# Designing a nanobody against a Streptomyces ester cyclase

The target is an ester cyclase from Streptomyces: MGTRLSTDYAKGIVRRRFAELDAGNFGVLDELFSPNYKLNFPGREAFSLEETRQFYQRMYAAFADLRHEIQDQIAEGDKVVTRWTATGRHTGEFLGNEPSDRTVSFEGINIYTFESDKLVESHVVWDLRQLEK

The starting nanobody binder, numbered sequentially along its chain: EVQLVESGGGLVQPGGSLRLSCAASGFLLGFYTMSWVRQAPGKGLEWIGEIKGSGSTNYNPSLKSLVTISRDNSKNTLYLQMNSLRAEDTATYYCTAVNDYGYGSRPGKEYWGQGTTVTVSS

Computed backbone of the complex, before any changes:
């Protein structure tokens, strides 16, 4: 087992991914993610990189001023676990929920897997309870 | 901005096969249950089957041997393959979508396409 990517560097890549997407710079996906990237939600088929891009574009369009705050990061081997919170104003339809115009917050955890210096997979669990209104 | 557009209908001879397409925009298929429904002239709606956001399928038992529902998430497109077509399969075929992920989305808004007409000439 090689140690080709330091855990501090891997954590930095993940922090940059959140910061750039919050800033609207979706080109970061092509820079940091493998073309074969998979995003996994519980109970769903894995999303390709293109589907992931579309998912993020729709999410940031549905919540004005959406911003993530990283609460914890733990790294070991080729994996980085990131616990985050996000806030934004619900201004657009998202996952069948009509806009409420309320400020909402979400919590979630992603487990990212690296191959070399590229993100090749993540698993996400998140709490969407504030979309219920 | 959510749209479902069916295509692939037309005239087909009895015993033939046909694949219908439903192009989706405005949402990702992986979060939706997609269904095919048909309506023969002068008849009510008949549910054909569904594919859930998970990828699992369910079919009308009376049609299960004749149809296959599939999707290509990269093209955001749903398909209906129909085989051994008969005159009674003449109908307008619709695709539908409803969100099946997250809290408070059930029952979510159900979206319908405009339909594509299949005519099986006897």
């Amino acid at each position: 087992m090689g140690t080709r990517l330091s855990t501090d560097y891997a954590k930095g890549i993940v922090r940059r991914r959140f910061a750039e997407l919050d800033a609207g710079n979706f080109g970061v996906l092509d820079e940091l993610f493998s073309p074969n990237y998979k995003l996994n939600f519980p109970g769903r088929e894995a999303f390709s990189l293109e589907e992931t891009r579309q998912f993020y574009q729709r999410m940031y369009a549905a919540f004005a001023d959406l911003r993530h705050e990283i609460q914890d990061q733990i790294a070991e081997g080729d994996k980085v676990v990131t616990r985050w919170t996000a806030t934004g104003r619900h201004t657009g339809e998202f996952l069948g929920n009509e806009p409420s115009d309320r400020t909402v917050s979400f919590e979630g955890i992603n487990i990212y897997t690296f191959e070399s210096d590229k993100l090749v997979e993540s698993h996400v669990v998140w709490d969407l309870r504030q979309l219920e209104k | 901005e959510v749209q479902l557009v069916e295509s692939g209908g037309g005239l087909v001879q009895p015993g033939g096969s046909l694949r219908l397409s439903c192009a989706a925009s405005g949402f990702l298929l992986g979060f939706y249950t997609m269904s095919w429904v048909r309506q023969a002239p002068g008849k009510g709606l008949e549910w054909i089957g569904e594919i859930k956001g998970s990828g699992s399928t369910n079919y009308n038992p009376s049609l299960k041997s004749l149809v296959t529902i599939s999707r290509d998430n990269s093209k955001n497109t749903l398909y209906l393959q129909m085989n051994s077509l008969r005159a009674e399969d003449t109908a307008t075929y619709y695709c539908t979508a409803v969100n099946d992920y997250g809290y408070g989305s059930r029952p979510g808004k159900e979206y319908w396409g405009q339909g594509t007409t299949v005519t099986v000439s006897s």

All structures and binding effects described here are predicted by computation, not measured in a laboratory.

1. What does Y103F do in the binder's CDR3, where the tyrosine rests against target L128, R129 and E132? The mutation is predicted to be neutral, and the starting design remains the running best. F103 only grazes target P42, W126 and R129, which suggests that the tyrosine's hydroxyl and closer packing contribute little.

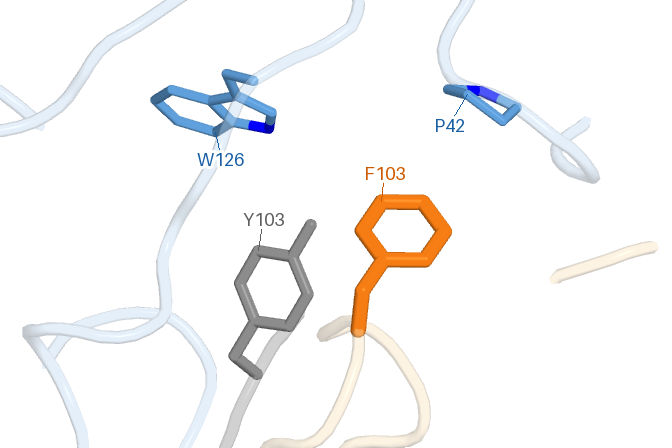
Y103F near target P42 and W126, with the old binder overlaid on the new pose, the old side chain gray, the new one orange and target residues blue. Here and below, any dashes link polar atoms that lie close in one sampled model; a bond that most other predictions lack is treated as absent in the text.

2. Binder G53, in CDR2, lightly brushes target R44 and E45, so what follows from G53R? It is predicted to be strongly deleterious and is dropped. The binder can no longer be placed reliably on the target. A long, positive side chain may be hard to fit beside target R44.

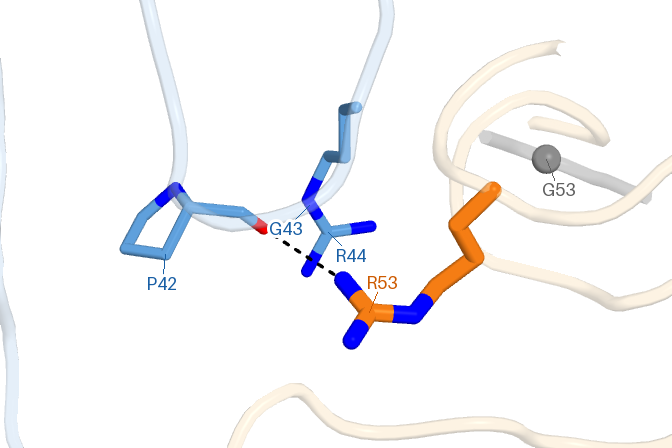
G53R with target P42, G43 and R44.

3. How do G53A and S54D fare together, when both old residues skim target R44 and E45, and the serine also G43? The pair is predicted to be deleterious and is set aside. A53 leans on target R44, and the backbones of A53 and D54 hydrogen-bond to those of target E45 and G43, respectively. However, binder D100 loses its salt bridge to R44, which may outweigh these gains. Neither mutation can be singled out.

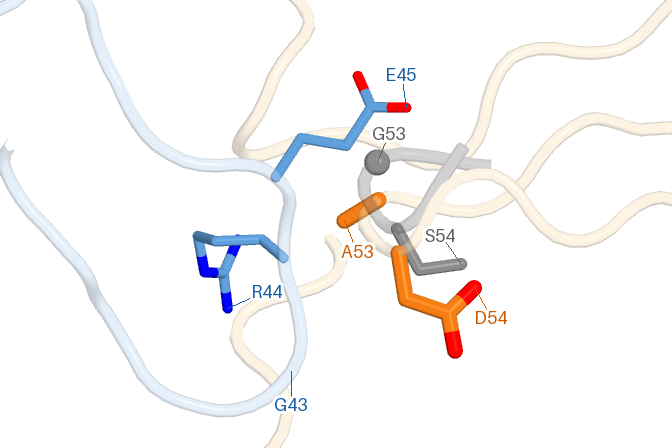
G53A and S54D with target G43, R44 and E45.

4. What happens with G26R in CDR1 and N99H in CDR3? The G26 backbone hydrogen-bonds to target R58, while N99 lies against target L95 and G96 and hydrogen-bonds to the L95 backbone. This round is predicted to be deleterious, so neither mutation is kept. Both hydrogen bonds survive, but H99 loses the G96 contact, binder Y101 no longer packs against target R44 and L95, and binder D100 loses its salt bridge. Disturbance of CDR3 is a plausible cause.

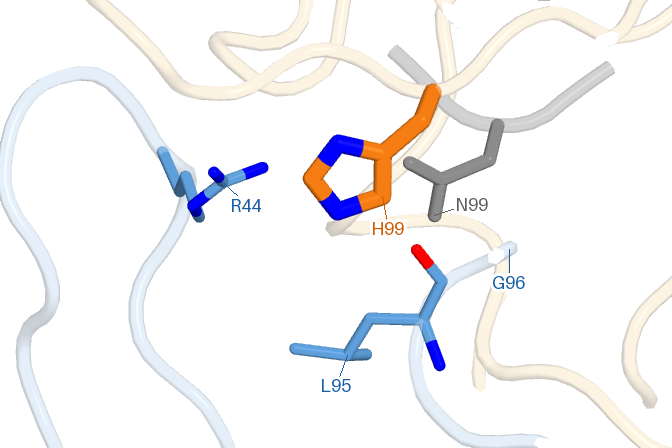
N99H with target R44, L95 and G96.

5. What if G26F and G30Q replace two CDR1 glycines whose backbones hydrogen-bond to target R58 and R44, respectively? The combination is predicted to be beneficial and becomes the running best. Q30 keeps the backbone bond, lies against target E45 and F47, and adds hydrogen bonds to target E51 and the A46 backbone. F26 only brushes R58. Binder G53 and S74 gain backbone hydrogen bonds to E45 and E51, though binder N99 loses its bond to target L95. The contacts point toward glutamine, but this round alone cannot divide the credit.

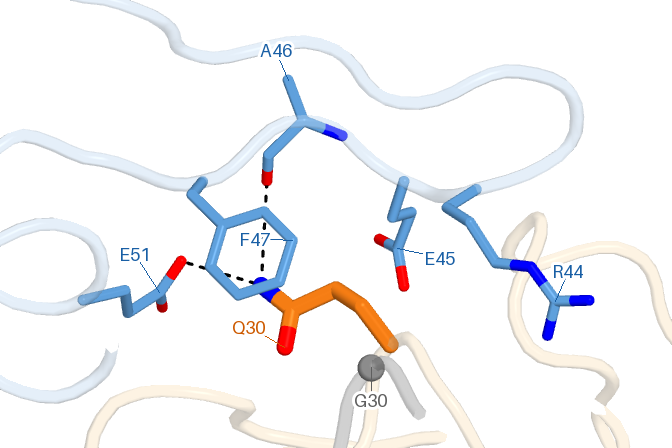
G30Q with target R44, E45, A46, F47 and E51.

6. Binder D100 holds target R44 through a salt bridge and a backbone hydrogen bond, so what comes of lengthening it with D100E? The change is predicted to be deleterious, and aspartate stays. E100 retains the salt bridge but loses the backbone bond, while its neighbor Y101 loses both its packing and its hydrogen bond with target W126. With charge unchanged, the extra methylene probably unsettles the loop's fit.

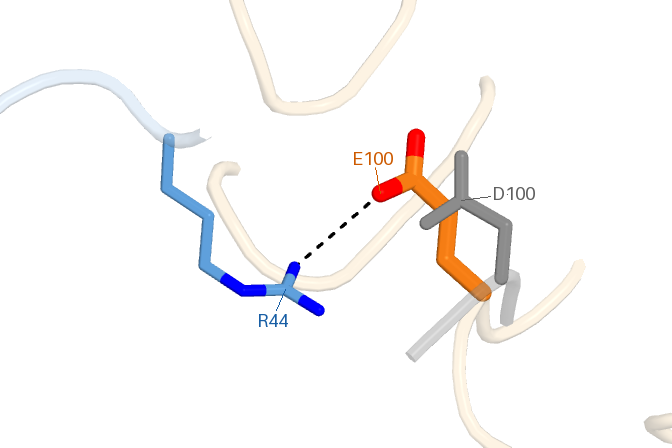
D100E with target R44.

7. What is the effect of F26N with L28F, where F26 grazes target R58 and L28 sits against target F55 and R58? Together they are predicted to be neutral, leaving the running best unchanged. N26 makes a backbone hydrogen bond to R58, and F28 spreads across target F47, Q54, F55 and R58. This patch seems to accept a larger hydrophobic residue, although the added contacts bring no evident gain.

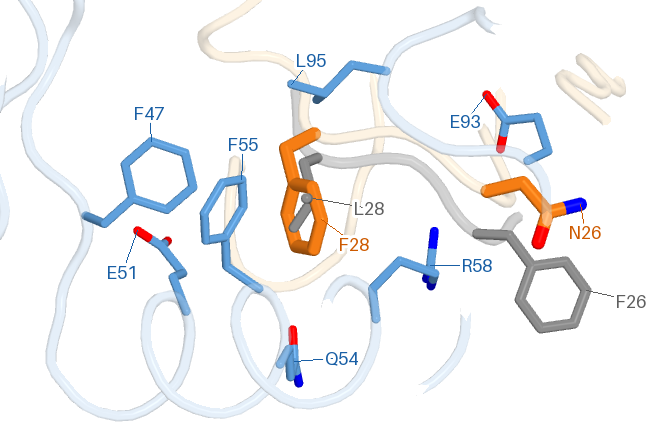
F26N and L28F with target F47, E51, Q54, F55, R58, E93 and L95.

8. How does the binder respond to F27E and L28E? F27 has only slight contact with target R58, and L28 rests on target F55 and R58. The pair is predicted to be strongly deleterious and is discarded. Both glutamates contact R58, E28 through a salt bridge, but the binder shifts, and its Q30 and S74 lose hydrogen bonds to target A46 and E51. Placing the E28 charge against target F47 and F55 may cost more than the salt bridge returns, though losing F27 could also matter.

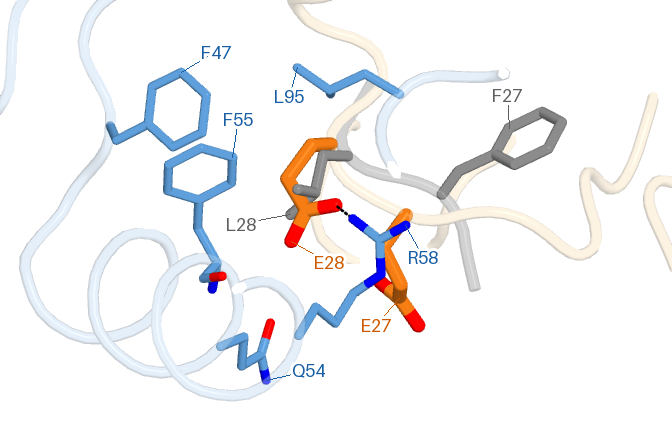
F27E and L28E with target F47, Q54, F55, R58 and L95.

9. What does Q30E do, given that the glutamine lies against target E45 and F47 and hydrogen-bonds with target R44, A46 and E51? The mutation is predicted to be strongly deleterious, so Q30 stays. No dependable binding arrangement emerges. Glutamate has nearly the same shape, but its charged side chain cannot donate hydrogen bonds and is probably repelled by E45 and E51.

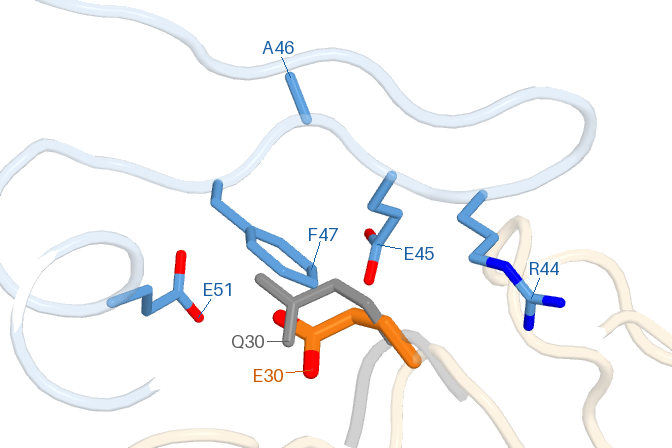
Q30E with target R44, E45, A46, F47 and E51.

10. And what of Q30G, which removes that side chain from among target E45, A46, F47 and E51 while leaving binder F26 in place? The reversal is predicted to be deleterious and is not adopted. G30 makes only faint contact with target R44 and F47. This isolates a contribution from glutamine, most likely through its packing and hydrogen bonds.

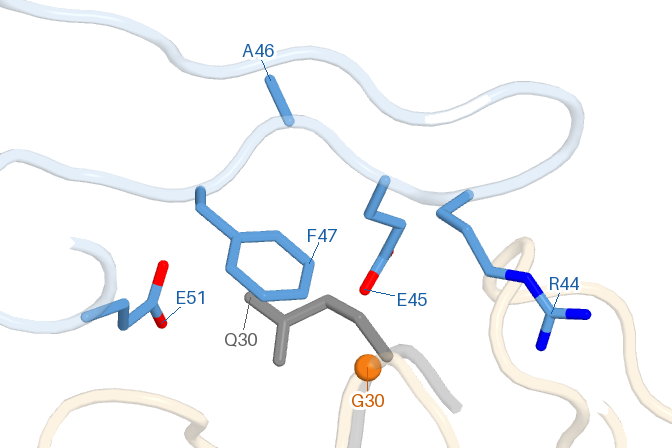
Q30G with target R44, E45, A46, F47 and E51.

11. What follows from F31Y and S54Y? Binder F31 nestles among target F41, F47, F55 and L95, while S54 skims target G43, R44 and E45. The two are predicted to be strongly deleterious, and both are dropped. The binder's placement becomes uncertain, so contacts cannot explain the result. A hydroxyl in the hydrophobic cluster, a bulky ring beside the target loop, or both could be responsible.

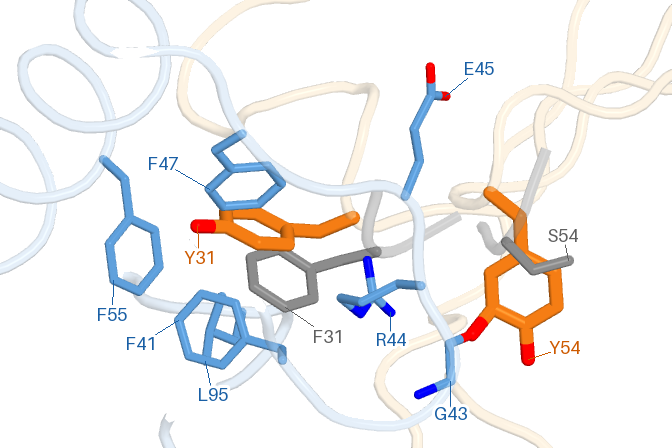
F31Y and S54Y with target F41, G43, R44, E45, F47, F55 and L95.

12. How do L28Y and Q30I fare, replacing the leucine against target F55 and R58 and the glutamine bonded to target R44, A46 and E51? This round is predicted to be strongly deleterious, and the running best stands. Y28 contacts target F47, F55 and R58 and hydrogen-bonds to the target backbone at Q54 and F55. I30 keeps the backbone bond to R44 and touches R44 and F47, but the bonds to A46 and E51 vanish. Their loss is a likely cost, although the tyrosine may share the blame.

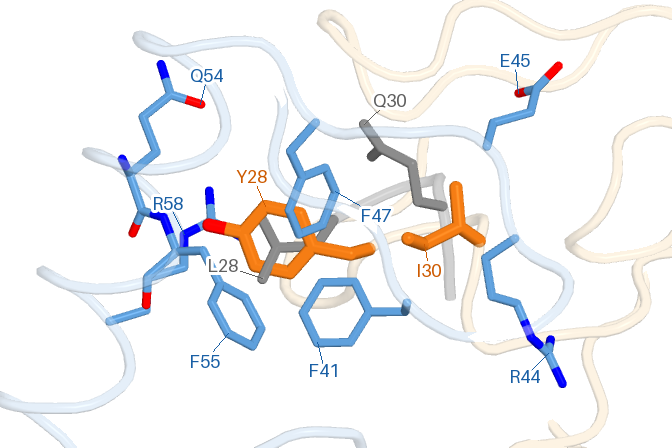
L28Y and Q30I with target F41, R44, E45, F47, Q54, F55 and R58.

13. What does G102N do at a CDR3 glycine that just reaches target E132? It is predicted to be beneficial and joins F26 and Q30 in the running best. N102 itself only grazes target L128 and E132, so its own contacts do not explain the gain. Elsewhere, binder L28 settles against target Q54, binder N76 hydrogen-bonds to Q54, and binder N99 recovers its bond to the target L95 backbone. The effect may be indirect, through the shape of the loop.

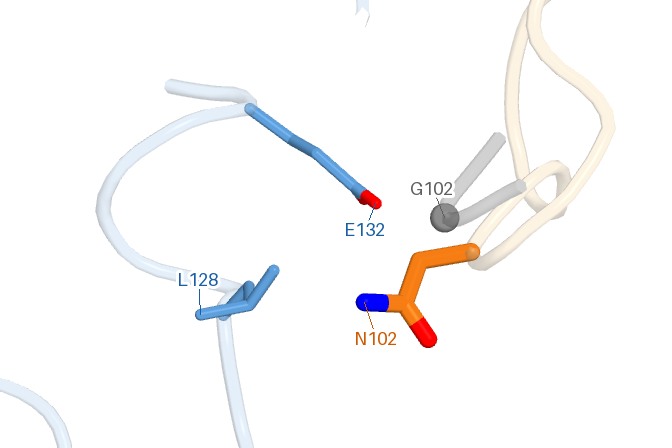
G102N with target L128 and E132.

14. What happens when D100Q is paired with Y101V? D100 has its salt bridge and backbone bond to target R44, and Y101 lies against target F41, R44, W126 and L128, hydrogen-bonding to W126. The pair is predicted to be strongly deleterious and is rejected. Q100 finds no lasting contact, and V101 scarcely reaches R44 and L128. Losing the charge and the ring together probably removes an anchor, though their separate shares are unknown.

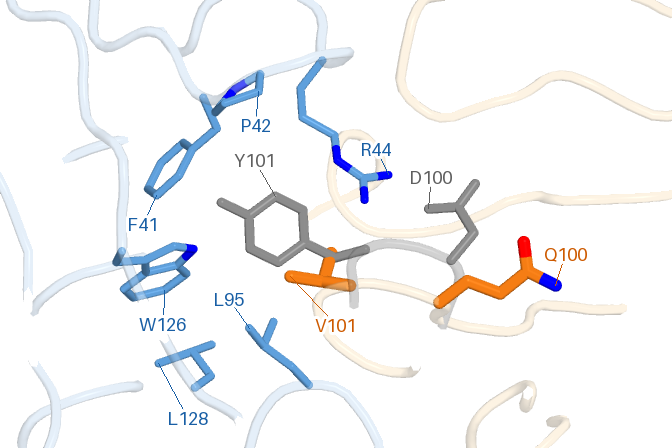
D100Q and Y101V with target F41, P42, R44, L95, W126 and L128.

15. Binder F26 now rests against target R58 and hydrogen-bonds to it through the backbone, so what does F26E change? The mutation is predicted to be neutral, and F26 is retained. E26 only brushes target R58 and E93, while binder V2 gains contact with E93. The ring appears dispensable, and an acid near R58 does not automatically form a salt bridge.

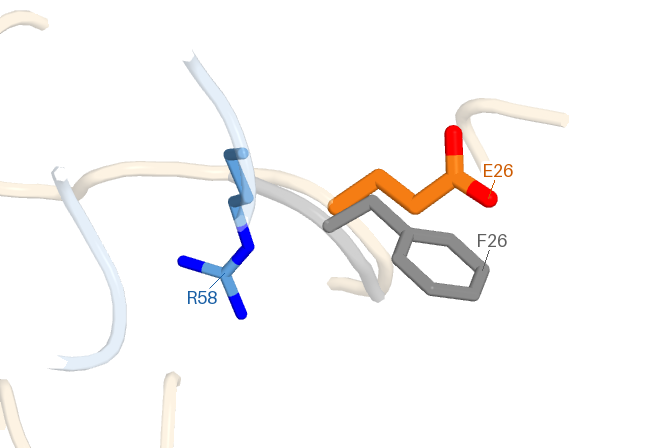
F26E with target R58.

The best design overall comes from round 13 and carries G26F, G30Q and G102N: EVQLVESGGGLVQPGGSLRLSCAASFFLLQFYTMSWVRQAPGKGLEWIGEIKGSGSTNYNPSLKSLVTISRDNSKNTLYLQMNSLRAEDTATYYCTAVNDYNYGSRPGKEYWGQGTTVTVSS

Together these mutations are predicted to be strongly beneficial relative to the start, with moderate confidence in the modelled interface.

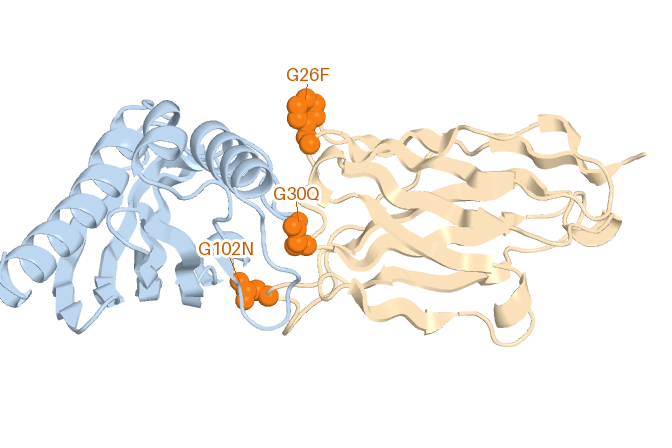
The final complex, with the target pale blue, the binder pale orange and the side chains from G26F, G30Q and G102N as orange spheres.

Against this target, the predictions favor a binder that combines hydrophobic packing with well-placed polar groups around the target loop from F41 to F47. In CDR1, they favor glutamine at position 30, a neutral hydrogen-bond donor for target E51 and the A46 backbone. Binder F31 fills the cluster of target F41, F47, F55 and L95, with a hydrophobic residue alongside at position 28, either leucine or apparently phenylalanine. Position 26 is more permissive.

In CDR3, the predictions favor the short acid D100 for target R44, the aromatic Y101 for target W126 and L128, and asparagine over glycine at 102, while 103 accepts tyrosine or phenylalanine. Supporting contacts in the final model join binder N99 and Y32 to target L95, binder K109 and Y111 to target E98 and E93, and framework R71, N73, S74 and N76 to the patch of target E45, E51 and Q54.

The predictions disfavor glutamate or glycine at binder position 30, arginine at 53 and glutamate at 100. Paired mutations give less specific warnings against acids at 27 and 28, tyrosines at 31 and 54, Y28 with I30, and replacing D100 and Y101 together. New contacts are not expected to help when they come at the expense of those made by binder Q30, D100 and Y101.